Minibinder variants against bacterial uridylate kinase

The target is bacterial uridylate kinase.

Target sequence: MTVKYQRVVLKLSGEALAGDKGFGINPPVIAEIAEQIKKVHQLGVEIAIVCGGGNIWRGETGAEMGMDRAQADYIGMLATVMNGLALQDALETVGVPTRVQTSIEMRQVAEPYIRRKAIRHLEKGRVVIFSCGTGSPYFSTDTTSVLRAAEINADVILMAKNGVDGVYSADPLKDPQAVKYDELTQLEVINKQLGIMDSTASSLSMDNDIPLVVFNLNKTDNIVRVVEGEQIGTTITGGNKNE

Starting minibinder sequence: MTDEEMDKLKEEAAKDAFADLKKEGFNMKVFNKHLAKVLSRPGYTPEEQLRLFMFLNIVGQQELKKEDGTPKTLDELVKEAMSEVPKIKKLASQ

Predicted complex (target, then binder):
Amino acid sequence: MTVKYQRVVLKLSGEALAGDKGFGINPPVIAEIAEQIKKVHQLGVEIAIVCGGGNIWRGETGAEMGMDRAQADYIGMLATVMNGLALQDALETVGVPTRVQTSIEMRQVAEPYIRRKAIRHLEKGRVVIFSCGTGSPYFSTDTTSVLRAAEINADVILMAKNGVDGVYSADPLKDPQAVKYDELTQLEVINKQLGIMDSTASSLSMDNDIPLVVFNLNKTDNIVRVVEGEQIGTTITGGNKNE
Amino acid sequence: MTDEEMDKLKEEAAKDAFADLKKEGFNMKVFNKHLAKVLSRPGYTPEEQLRLFMFLNIVGQQELKKEDGTPKTLDELVKEAMSEVPKIKKLASQ
């Protein structure tokens, strides 16, 4: 079997872990995600993961309480550590060696983020989970995913969406004429205001020429299919194909 | 802090959170307000904050009703949440 991507950053929303309750971490759901990652790992693909915390903490609630933005973002960083540790446990349970690295030092529960160690883990066949974002408030998990992908020289960022199978010209639930794009450039995403990710993440992806694939996580084996090069979502390139 | 001090904080936080959750039903906004209240207190290490966060996640996922549909009492909910604590000790011992 031939894979299209040798080193990937898989971006998961925290909400993907929640299941029917819409809150927290659902054990069957996280086990299913771990099995999909195991299949990709078995293909020899090096996998880094960035997972959000929205299943446990919503910054909007902090803002409504008058909480300082930096404090709200810090609580969100803690939520990503919880999700990272839960995902590590699920992956280790199915035989996938996994390391959590945090941008805020928490040596009793995880390693600090060190770029060279992350790359070494990947080369040794360990999955690496990046938690606590960049370590600074105000940056999204999408921006973190692009930054980490650039730092570890990943081939692609896999944007695993919860129930969404790509990028559309309009909301397909409200506009029957909405069209799914097979391919876009980051410039097109920005100019058309398609709202896939924040503008910082889009600009960073474009500047570093890192492709993204937006696809539906909720269908069986979609992570494997994307890694094998199947066109099941929207591929977004950082810029011109030439050079 | 000591394990006894941590357990006391957990018990107090669970009691406060379940009282609101019983009144309003499952509500992520209510849960997040309690999480913010507990974790915003000064003087905790990041590990202590994670232990409290993990515990409050257990609280937020507890079933509020028995299998026959009758509401659990506040004491039952707190006792059940406190019994889930052993999983957290595994992380601390490694």
């Amino acid at each position: 079997m031939t894979v299209k991507y040798q080193r990937v950053v898989l971006k998961l929303s925290g909400e993907a872990l929640a299941g029917d309750k819409g809150f927290g971490i659902n054990p069957p759901v996280i086990a299913e995600i771990a099995e999909q990652i195991k299949k990709v790992h078995q293909l020899g693909v090096e996998i880094a993961i960035v997972c959000g915390g929205g299943n446990i903490w919503r910054g909007e609630t902090g803002a409504e309480m008058g909480m300082d933005r930096a404090q709200a973002d810090y609580i969100g960083m803690l939520a990503t550590v919880m999700n990272g540790l839960a995902l590590q446990d699920a992956l280790e349970t199915v035989g996938v060696p996994t390391r959590v690295q945090t941008s805020i030092e928490m040596r009793q529960v995880a390693e600090p983020y060190i770029r060279r160690k992350a790359i070494r883990h990947l080369e040794k066949g360990r999955v690496v989970i990046f938690s606590c974002g960049t370590g600074s408030p105000y940056f999204s998990t999408d921006t973190t995913s692009v930054l980490r992908a650039a730092e570890i020289n990943a081939d692609v960022i896999l944007m695993a969406k919860n129930g969404v199978d790509g990028v559309y010209s309009a909301d397909p639930l409200k506009d029957p004429q909405a069209v799914k794009y097979d391919e876009l450039t980051q410039l097109e995403v920005i100019n058309k205001q398609l709202g896939i990710m924040d503008s910082t993440a889009s600009s960073l992806s474009m500047d570093n020429d890192i492709p993204l694939v937006v696809f539906n996580l909720n269908k069986t084996d979609n992570i494997v299919r994307v890694v094998e090069g199947e066109q099941i979502g929207t591929t977004i390139t950082g810029g011109n194909k030439n050079e | 802090m000591t394990d006894e001090e941590m357990d006391k904080l957990k018990e107090e936080a669970a009691k406060d959170a379940f009282a609101d959750l019983k009144k309003e039903g499952f509500n992520m906004k209510v849960f997040n307000k309690h999480l913010a209240k507990v974790l915003s207190r000064p003087g905790y290490t990041p590990e202590e904050q994670l232990r409290l966060f993990m515990f409050l996640n257990i609280v937020g996922q507890q079933e509020l009703k028995k299998e026959d549909g009758t509401p659990k009492t506040l004491d039952e909910l707190v006792k059940e949440a406190m019994s889930e604590v052993p999983k957290i000790k595994k992380l601390a011992s490694q």

All structures and outcomes here are computed, so statements about binding describe the predicted quality of the interface and have not been tested by experiment.

The first mutant, p.Ser40Glu in helix 2 of the binder, is predicted to be neutral. Ser40 only grazes the target's Met67, Gln71 and Ile75. The longer glutamate rests against Gln71, and binder Glu47 gains a hydrogen bond to the backbone of target Arg107. These additions make little difference, and the starting sequence remains the best design so far.

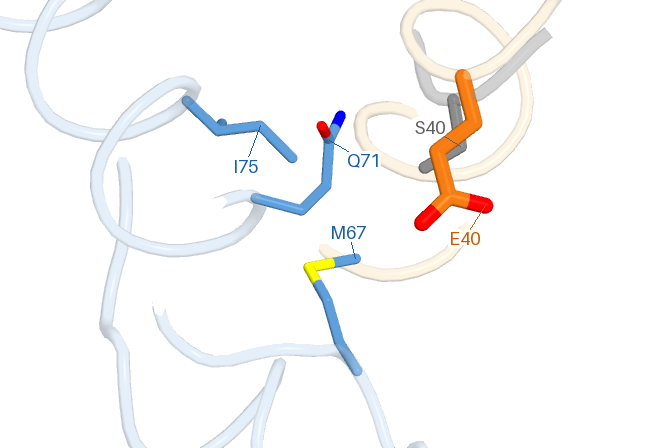
The p.Ser40Glu swap, with the old side chain in gray, the new one in orange, and target Met67, Gln71 and Ile75 in blue. Throughout, dashed lines are the polar contacts of just the one model drawn; some don't hold up in repeat predictions, and the text doesn't count them.

In helix 3, p.Gln61Ile is predicted to be strongly deleterious. Gln61 lies against target Phe23 and hydrogen-bonds through its own backbone to target Lys21. With isoleucine, the binder cannot be placed reliably on the target. Losing the polar amide may be the cause, but there are no new contacts to check this against. Gln61 stays.

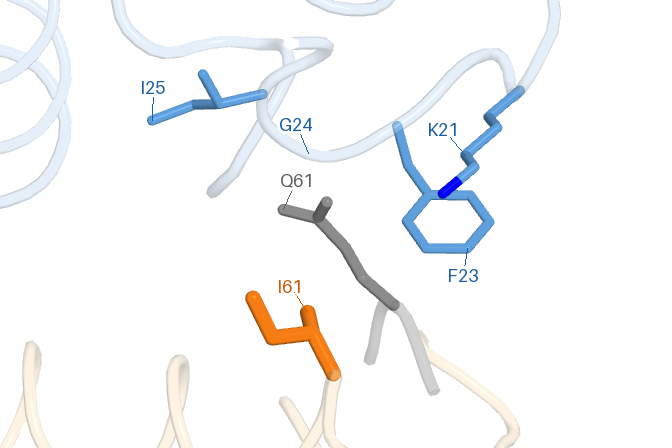
The p.Gln61Ile swap beside target Lys21, Phe23, Gly24 and Ile25.

The swap p.Phe53Ile, also in helix 3, is predicted to boost binding greatly. Phe53 sits among the target's hydrophobic Ile56, Ile75, Leu78, Ala79 and Met82, whereas isoleucine contacts only Leu78. The contacts alone do not explain the gain. Possibly the ring crowds this patch, and a smaller hydrophobic side chain lets the helix settle more comfortably. This mutant becomes the best design so far.

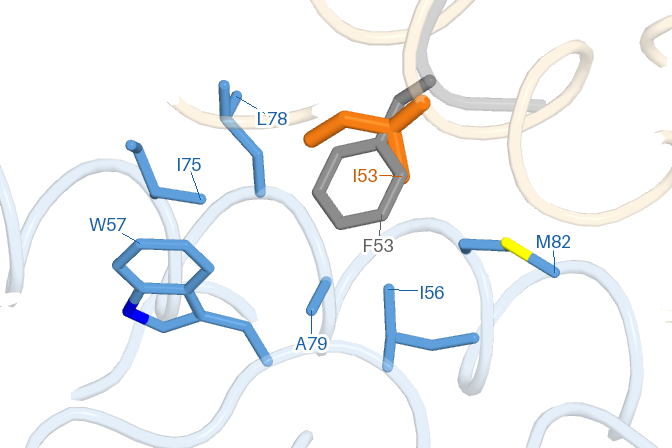
The p.Phe53Ile swap among target Ile56, Ile75, Leu78, Ala79 and Met82.

On that background, combining p.Phe26Tyr, p.Leu50Glu and p.Met54Arg is computed to be highly unfavorable. The binder's loop residue Phe26 normally touches target Lys21 and Phe23. In helix 3, Leu50 covers target Val81, Met82 and Val109, and Met54 also meets Met82. The mutant has no trustworthy bound arrangement and is dropped. Burying charges against a hydrophobic surface is a likely cost, although no single swap can be blamed.

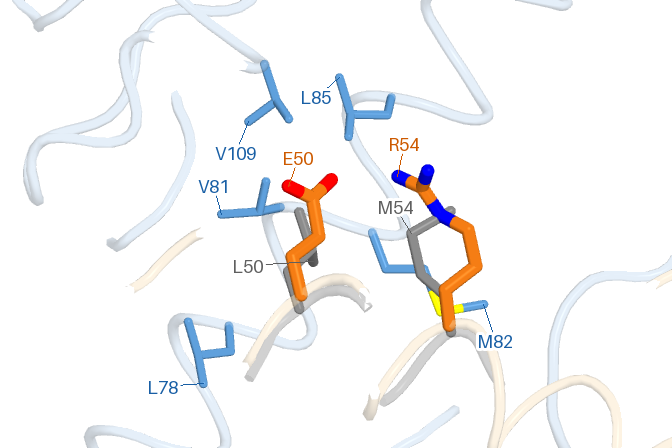
The p.Leu50Glu and p.Met54Arg swaps, laid onto the earlier design's pose, near target Val81, Met82 and Val109.

The helix 2 swap p.Asn32Tyr is predicted to be severely damaging. Asn32 hydrogen-bonds to the backbone of target Ile56 and Arg58 while nestling against target Trp57 and Thr61. A small amide that can both donate and accept hydrogen bonds suits exposed backbone, and a bulky ring probably cannot reproduce that geometry. The mutant yields no dependable complex, so Asn32 is kept.

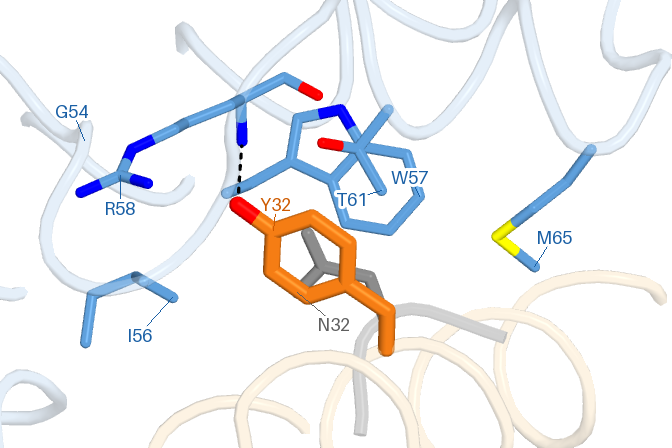
The p.Asn32Tyr swap with target Ile56, Trp57, Arg58 and Thr61.

Together, p.Pro46Lys, p.Gln49Trp and p.Leu50Trp in helix 3 are predicted to diminish binding sharply. Beforehand, Pro46 touches target Met106, Gln49 hydrogen-bonds to target Tyr74 and leans on Leu78, and Leu50 occupies the patch around target Val81. Afterward, the binder's position is uncertain. Adjacent tryptophans may be too large for this face of the helix, though the lysine could contribute too. None of the swaps is retained.

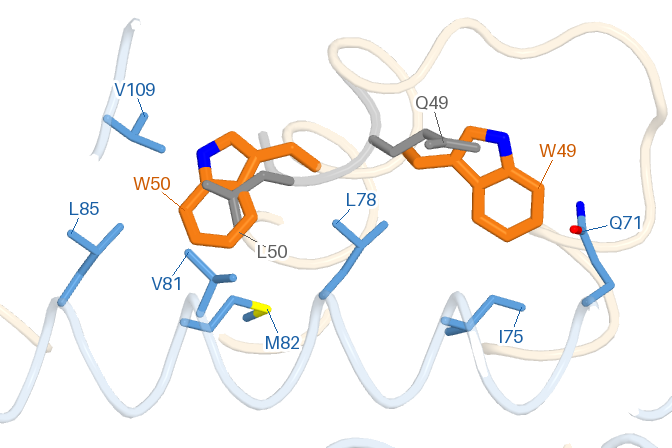
The p.Gln49Trp and p.Leu50Trp swaps facing target Ile75, Leu78, Val81, Met82 and Val109.

Back at binder position 61, p.Gln61Leu is predicted to be very harmful. In the best design so far, the Gln61 backbone bonds to target Lys21; with leucine, no binding mode is well defined. Leucine generally suits helices and lacks isoleucine's branch next to the backbone, so their shared result suggests that glutamine's amide or slender shape matters. The swap is discarded.

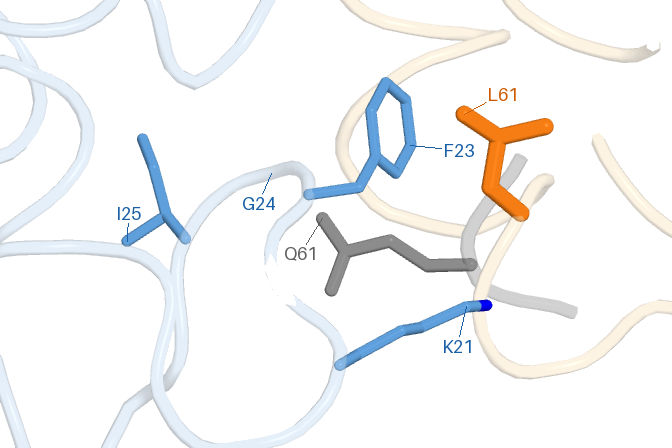
The p.Gln61Leu swap, laid onto the earlier design's pose, near target Lys21, Phe23 and Ile25.

At the same site, p.Gln61Tyr is computed to be strongly unfavorable. Tyrosine hydrogen-bonds to the backbone of target Ala18 and lies along the target loop at Lys21, Gly24, Ile25 and Asn26, but the backbone bond to Lys21 is gone. Touching more of the loop is evidently not enough, perhaps because the ring disturbs how the binder meets it. Glutamine again stays.

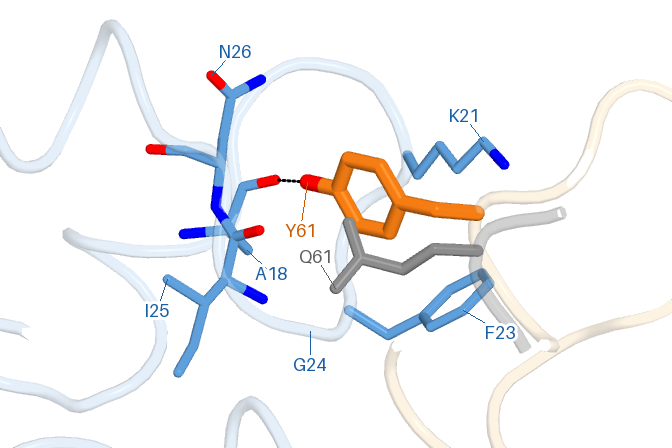
The p.Gln61Tyr swap alongside target Ala18, Lys21, Gly24, Ile25 and Asn26.

Near the start of helix 3, p.Pro46Asn is predicted to be tolerated, with no clear gain. Asparagine keeps proline's contact with target Met106 and adds hydrogen bonds to target Tyr74 and the Glu105 backbone. Binder Ile88 also comes against target Leu85. The new bonds may merely repay the cost of taking polar groups out of water. Pro46 is left in place.

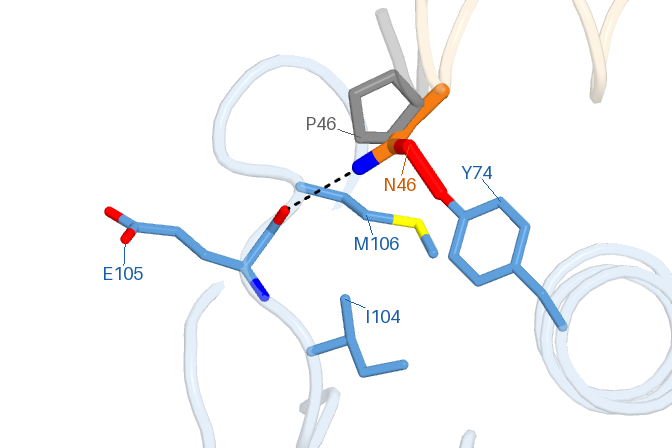
The p.Pro46Asn swap next to target Tyr74, Glu105 and Met106.

The mutant p.Met28Lys, in helix 2, is predicted to be deleterious. Methionine fits among the target loop residues Phe23, Asn55, Ile56 and Arg58. Lysine keeps the Phe23 contact and bonds to the backbone of target Gly54, but brings a positive charge near that of Arg58. The salt bridge from binder Lys29 to target Glu64 also disappears. Repulsion and poorer packing plausibly outweigh the new bond, and Met28 is retained.

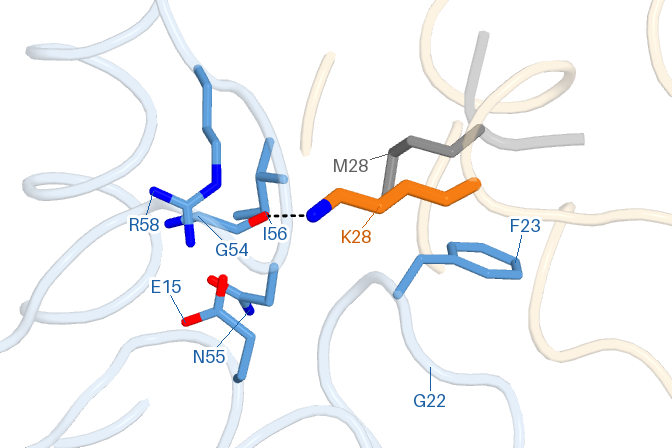
The p.Met28Lys swap among target Phe23, Gly54, Asn55, Ile56 and Arg58.

A mutant carrying p.Phe26Met, p.Leu35Tyr and p.Gln94Asp is predicted to diminish binding. Met26 only brushes target Phe23, where phenylalanine meets both Lys21 and Phe23. In helix 2, Tyr35 contacts target Ile56 in place of leucine's partner, Trp57. At the binder's C-terminus, Asp94 loses glutamine's faint contact with target Glu92 and Arg99. The effects cannot be separated, and all three swaps are dropped.

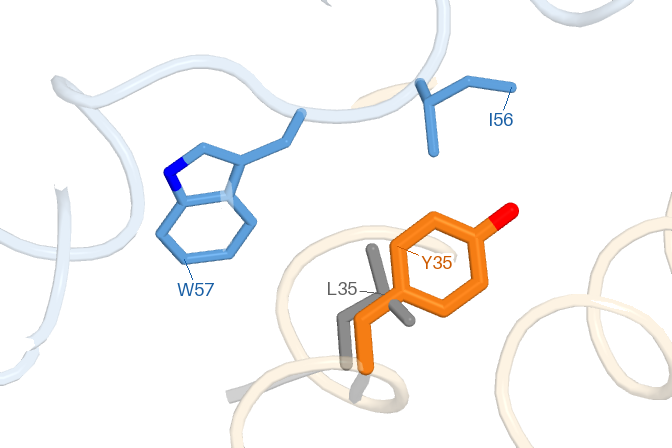
The p.Leu35Tyr swap beside target Ile56 and Trp57.

The combination of p.Met28Tyr, p.Ala36Tyr and p.Leu50Lys is predicted to be highly damaging. Met28 ordinarily tucks between target Phe23 and the loop around Ile56, Ala36 faces target Trp57 and Met65, and Leu50 meets target Val81, Met82 and Val109. No credible docked structure emerges for the mutant. Crowding by either tyrosine or burial of the lysine could be responsible, and the best design so far is unchanged.

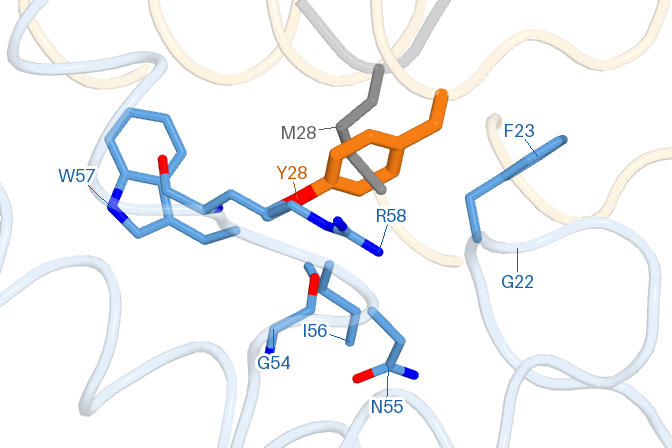
The p.Met28Tyr swap with target Phe23, Asn55, Ile56, Trp57 and Arg58.

On its own, p.Leu50His is computed to be unfavorable. Histidine still touches target Met82 and reaches Leu85, but gives up leucine's contacts with Val81 and Val109. A flat, polar ring seems a poorer match for these valines than an aliphatic side chain. That reading also fits the combined mutants with glutamate, tryptophan or lysine here. Leu50 stays.

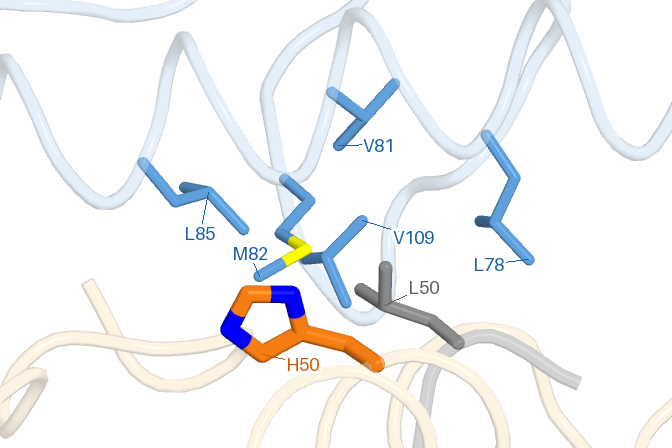
The p.Leu50His swap facing target Val81, Met82, Leu85 and Val109.

In the loop before helix 2, p.Phe26Ser is predicted to be beneficial. The ring's contacts with target Lys21 and Phe23 give way to a hydrogen bond from serine to Lys21. The backbone of binder Gln62 also gains a bond to Lys21, while that of Gly60 loses one, and binder Gln49 no longer rests against target Tyr74. A small hydroxyl group may suit the charged lysine better than a large nonpolar ring does. Ser26 joins Ile53 in the best design so far.

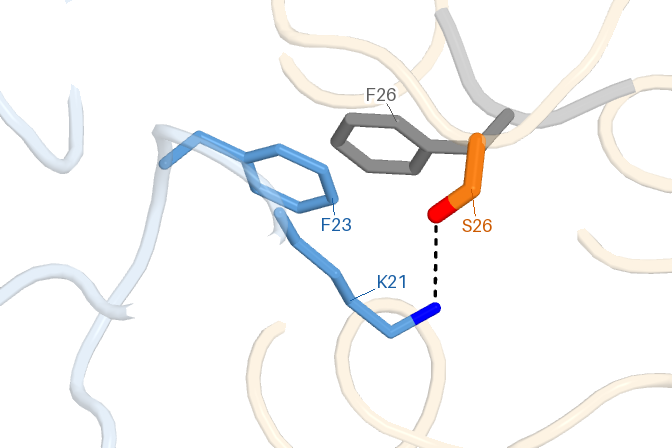
The p.Phe26Ser swap next to target Lys21 and Phe23.

Adding p.Met54Ala in helix 3 with p.Leu91Phe and p.Ala92Phe in helix 4 is predicted to be advantageous. Ala54 preserves the contact with target Met82. Phe91 extends leucine's reach from target Leu85 to Met82 and Asp89, and Phe92 meets Met82 where alanine has no lasting partner. Binder Ile53 gains contact with target Ile56, although the bond from Gln62 to target Lys21 is lost. Shortening residue 54 may make room for the rings around Met82, but the credit belongs to the set. All three swaps are carried forward.

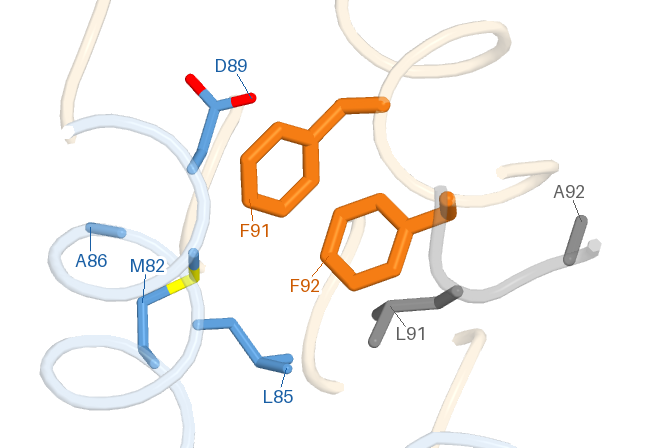
The p.Leu91Phe and p.Ala92Phe swaps, with the old binder laid onto the new pose, near target Met82, Leu85 and Asp89.

The helix 3 swap p.Gly60Ala is predicted to be harmless, leaving the design about level. Glycine skims target Lys21 and Phe23, while alanine sits more firmly on Phe23. Binder Ser26 also settles against Lys21, and the backbone of binder Leu39 bonds to target Gln71. There appears to be room for a methyl group but little reward for it, and Gly60 remains.

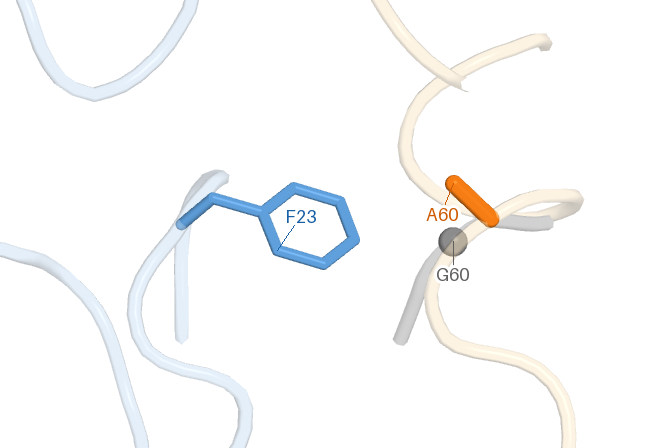
The p.Gly60Ala swap beside target Phe23.

In helix 2, p.Leu39His is predicted to be harmful. Both side chains contact target Ile75, and the mutant adds a hydrogen bond from its backbone to target Gln71, so the contacts offer no obvious explanation. The polar imidazole may simply be a worse partner for isoleucine than leucine is. Leu39 is kept.

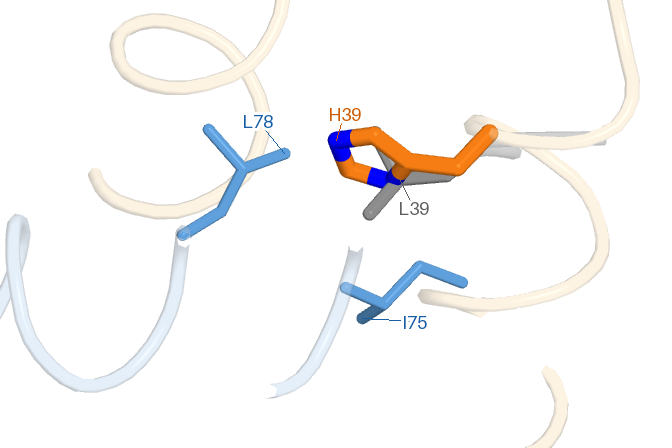
The p.Leu39His swap near target Ile75 and Leu78.

The mutant with p.Phe31Ile, p.Asn57Val and p.Phe92Trp, spanning helices 2, 3 and 4, is computed to be unfavorable. Ile31 keeps target Phe23 but loses Ile56. Val57 trades asparagine's hydrogen bond to the backbone of target Ile25 for nonpolar contacts with Phe23, Ile56 and Met82, while Trp92 reaches target Leu85 as well as Met82. Elsewhere, binder Lys33 picks up target Met65, and binder Glu47 picks up Met106 and Gln108. However, binder Ser26, Met28 and Leu35 lose their links to target Lys21, Trp57 and Ile56, respectively. The lost hydrogen bonds may matter more than the added packing, though no swap is tested alone. None is adopted.

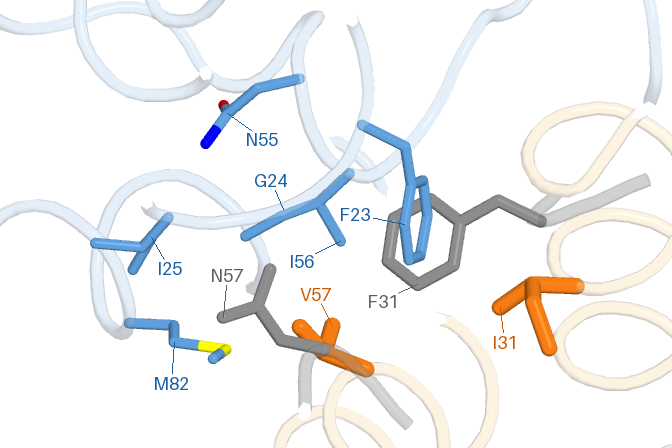
The p.Asn57Val and p.Phe31Ile swaps among target Phe23, Ile25, Ile56 and Met82.

The best design overall carries p.Phe26Ser, p.Phe53Ile, p.Met54Ala, p.Leu91Phe and p.Ala92Phe. Its interface is modelled with confidence and is predicted to be far better than that of the starting design.

Final minibinder sequence: MTDEEMDKLKEEAAKDAFADLKKEGSNMKVFNKHLAKVLSRPGYTPEEQLRLIAFLNIVGQQELKKEDGTPKTLDELVKEAMSEVPKIKKFFSQ

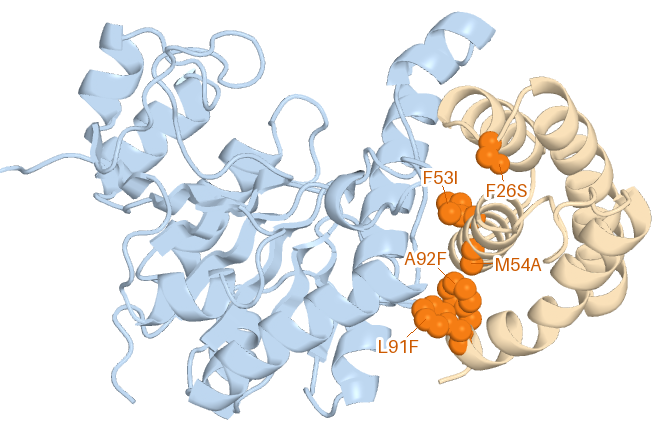
The whole final complex, with the target in pale blue, the binder in pale orange, and side chains that differ from the start as orange spheres.

Against this target, the predictions favor well-sized hydrophobic side chains over the surface formed by Ile75, Leu78, Val81, Met82, Leu85 and Val109. On the binder, that means leucine at 39 and 50, and isoleucine rather than phenylalanine at 53, the swap with the largest predicted gain. Alanine at 54 and phenylalanines at 91 and 92 are favored as a group around target Met82.

At the target's loops, the predictions favor compact polar side chains. In the final model, binder Ser26 hydrogen-bonds to target Lys21, Asn32 to the backbone of target Ile56 and Arg58, Asn57 to that of Ile25, and Gln61 to that of Phe23. Single swaps support Ser26, Asn32 and Gln61 directly, while the case for Asn57 is less certain. Binder Met28, Phe31, Leu35 and Ala36 supply nonpolar packing around target Phe23, Ile56 and Trp57, and binder Gln49 bonds to target Tyr74.

The predictions argue against hydrophobic or aromatic replacements for Gln61, tyrosine at 32, a positive charge at 28 beside target Arg58, and histidine at 39 or 50. Charged or very bulky residues at 50 also look risky, although they appear only in combined mutants. Extra contacts at binder positions 40, 46 and 60 bring no clear predicted benefit, so matching the size and polarity of each site appears to count for more than touching more of the target.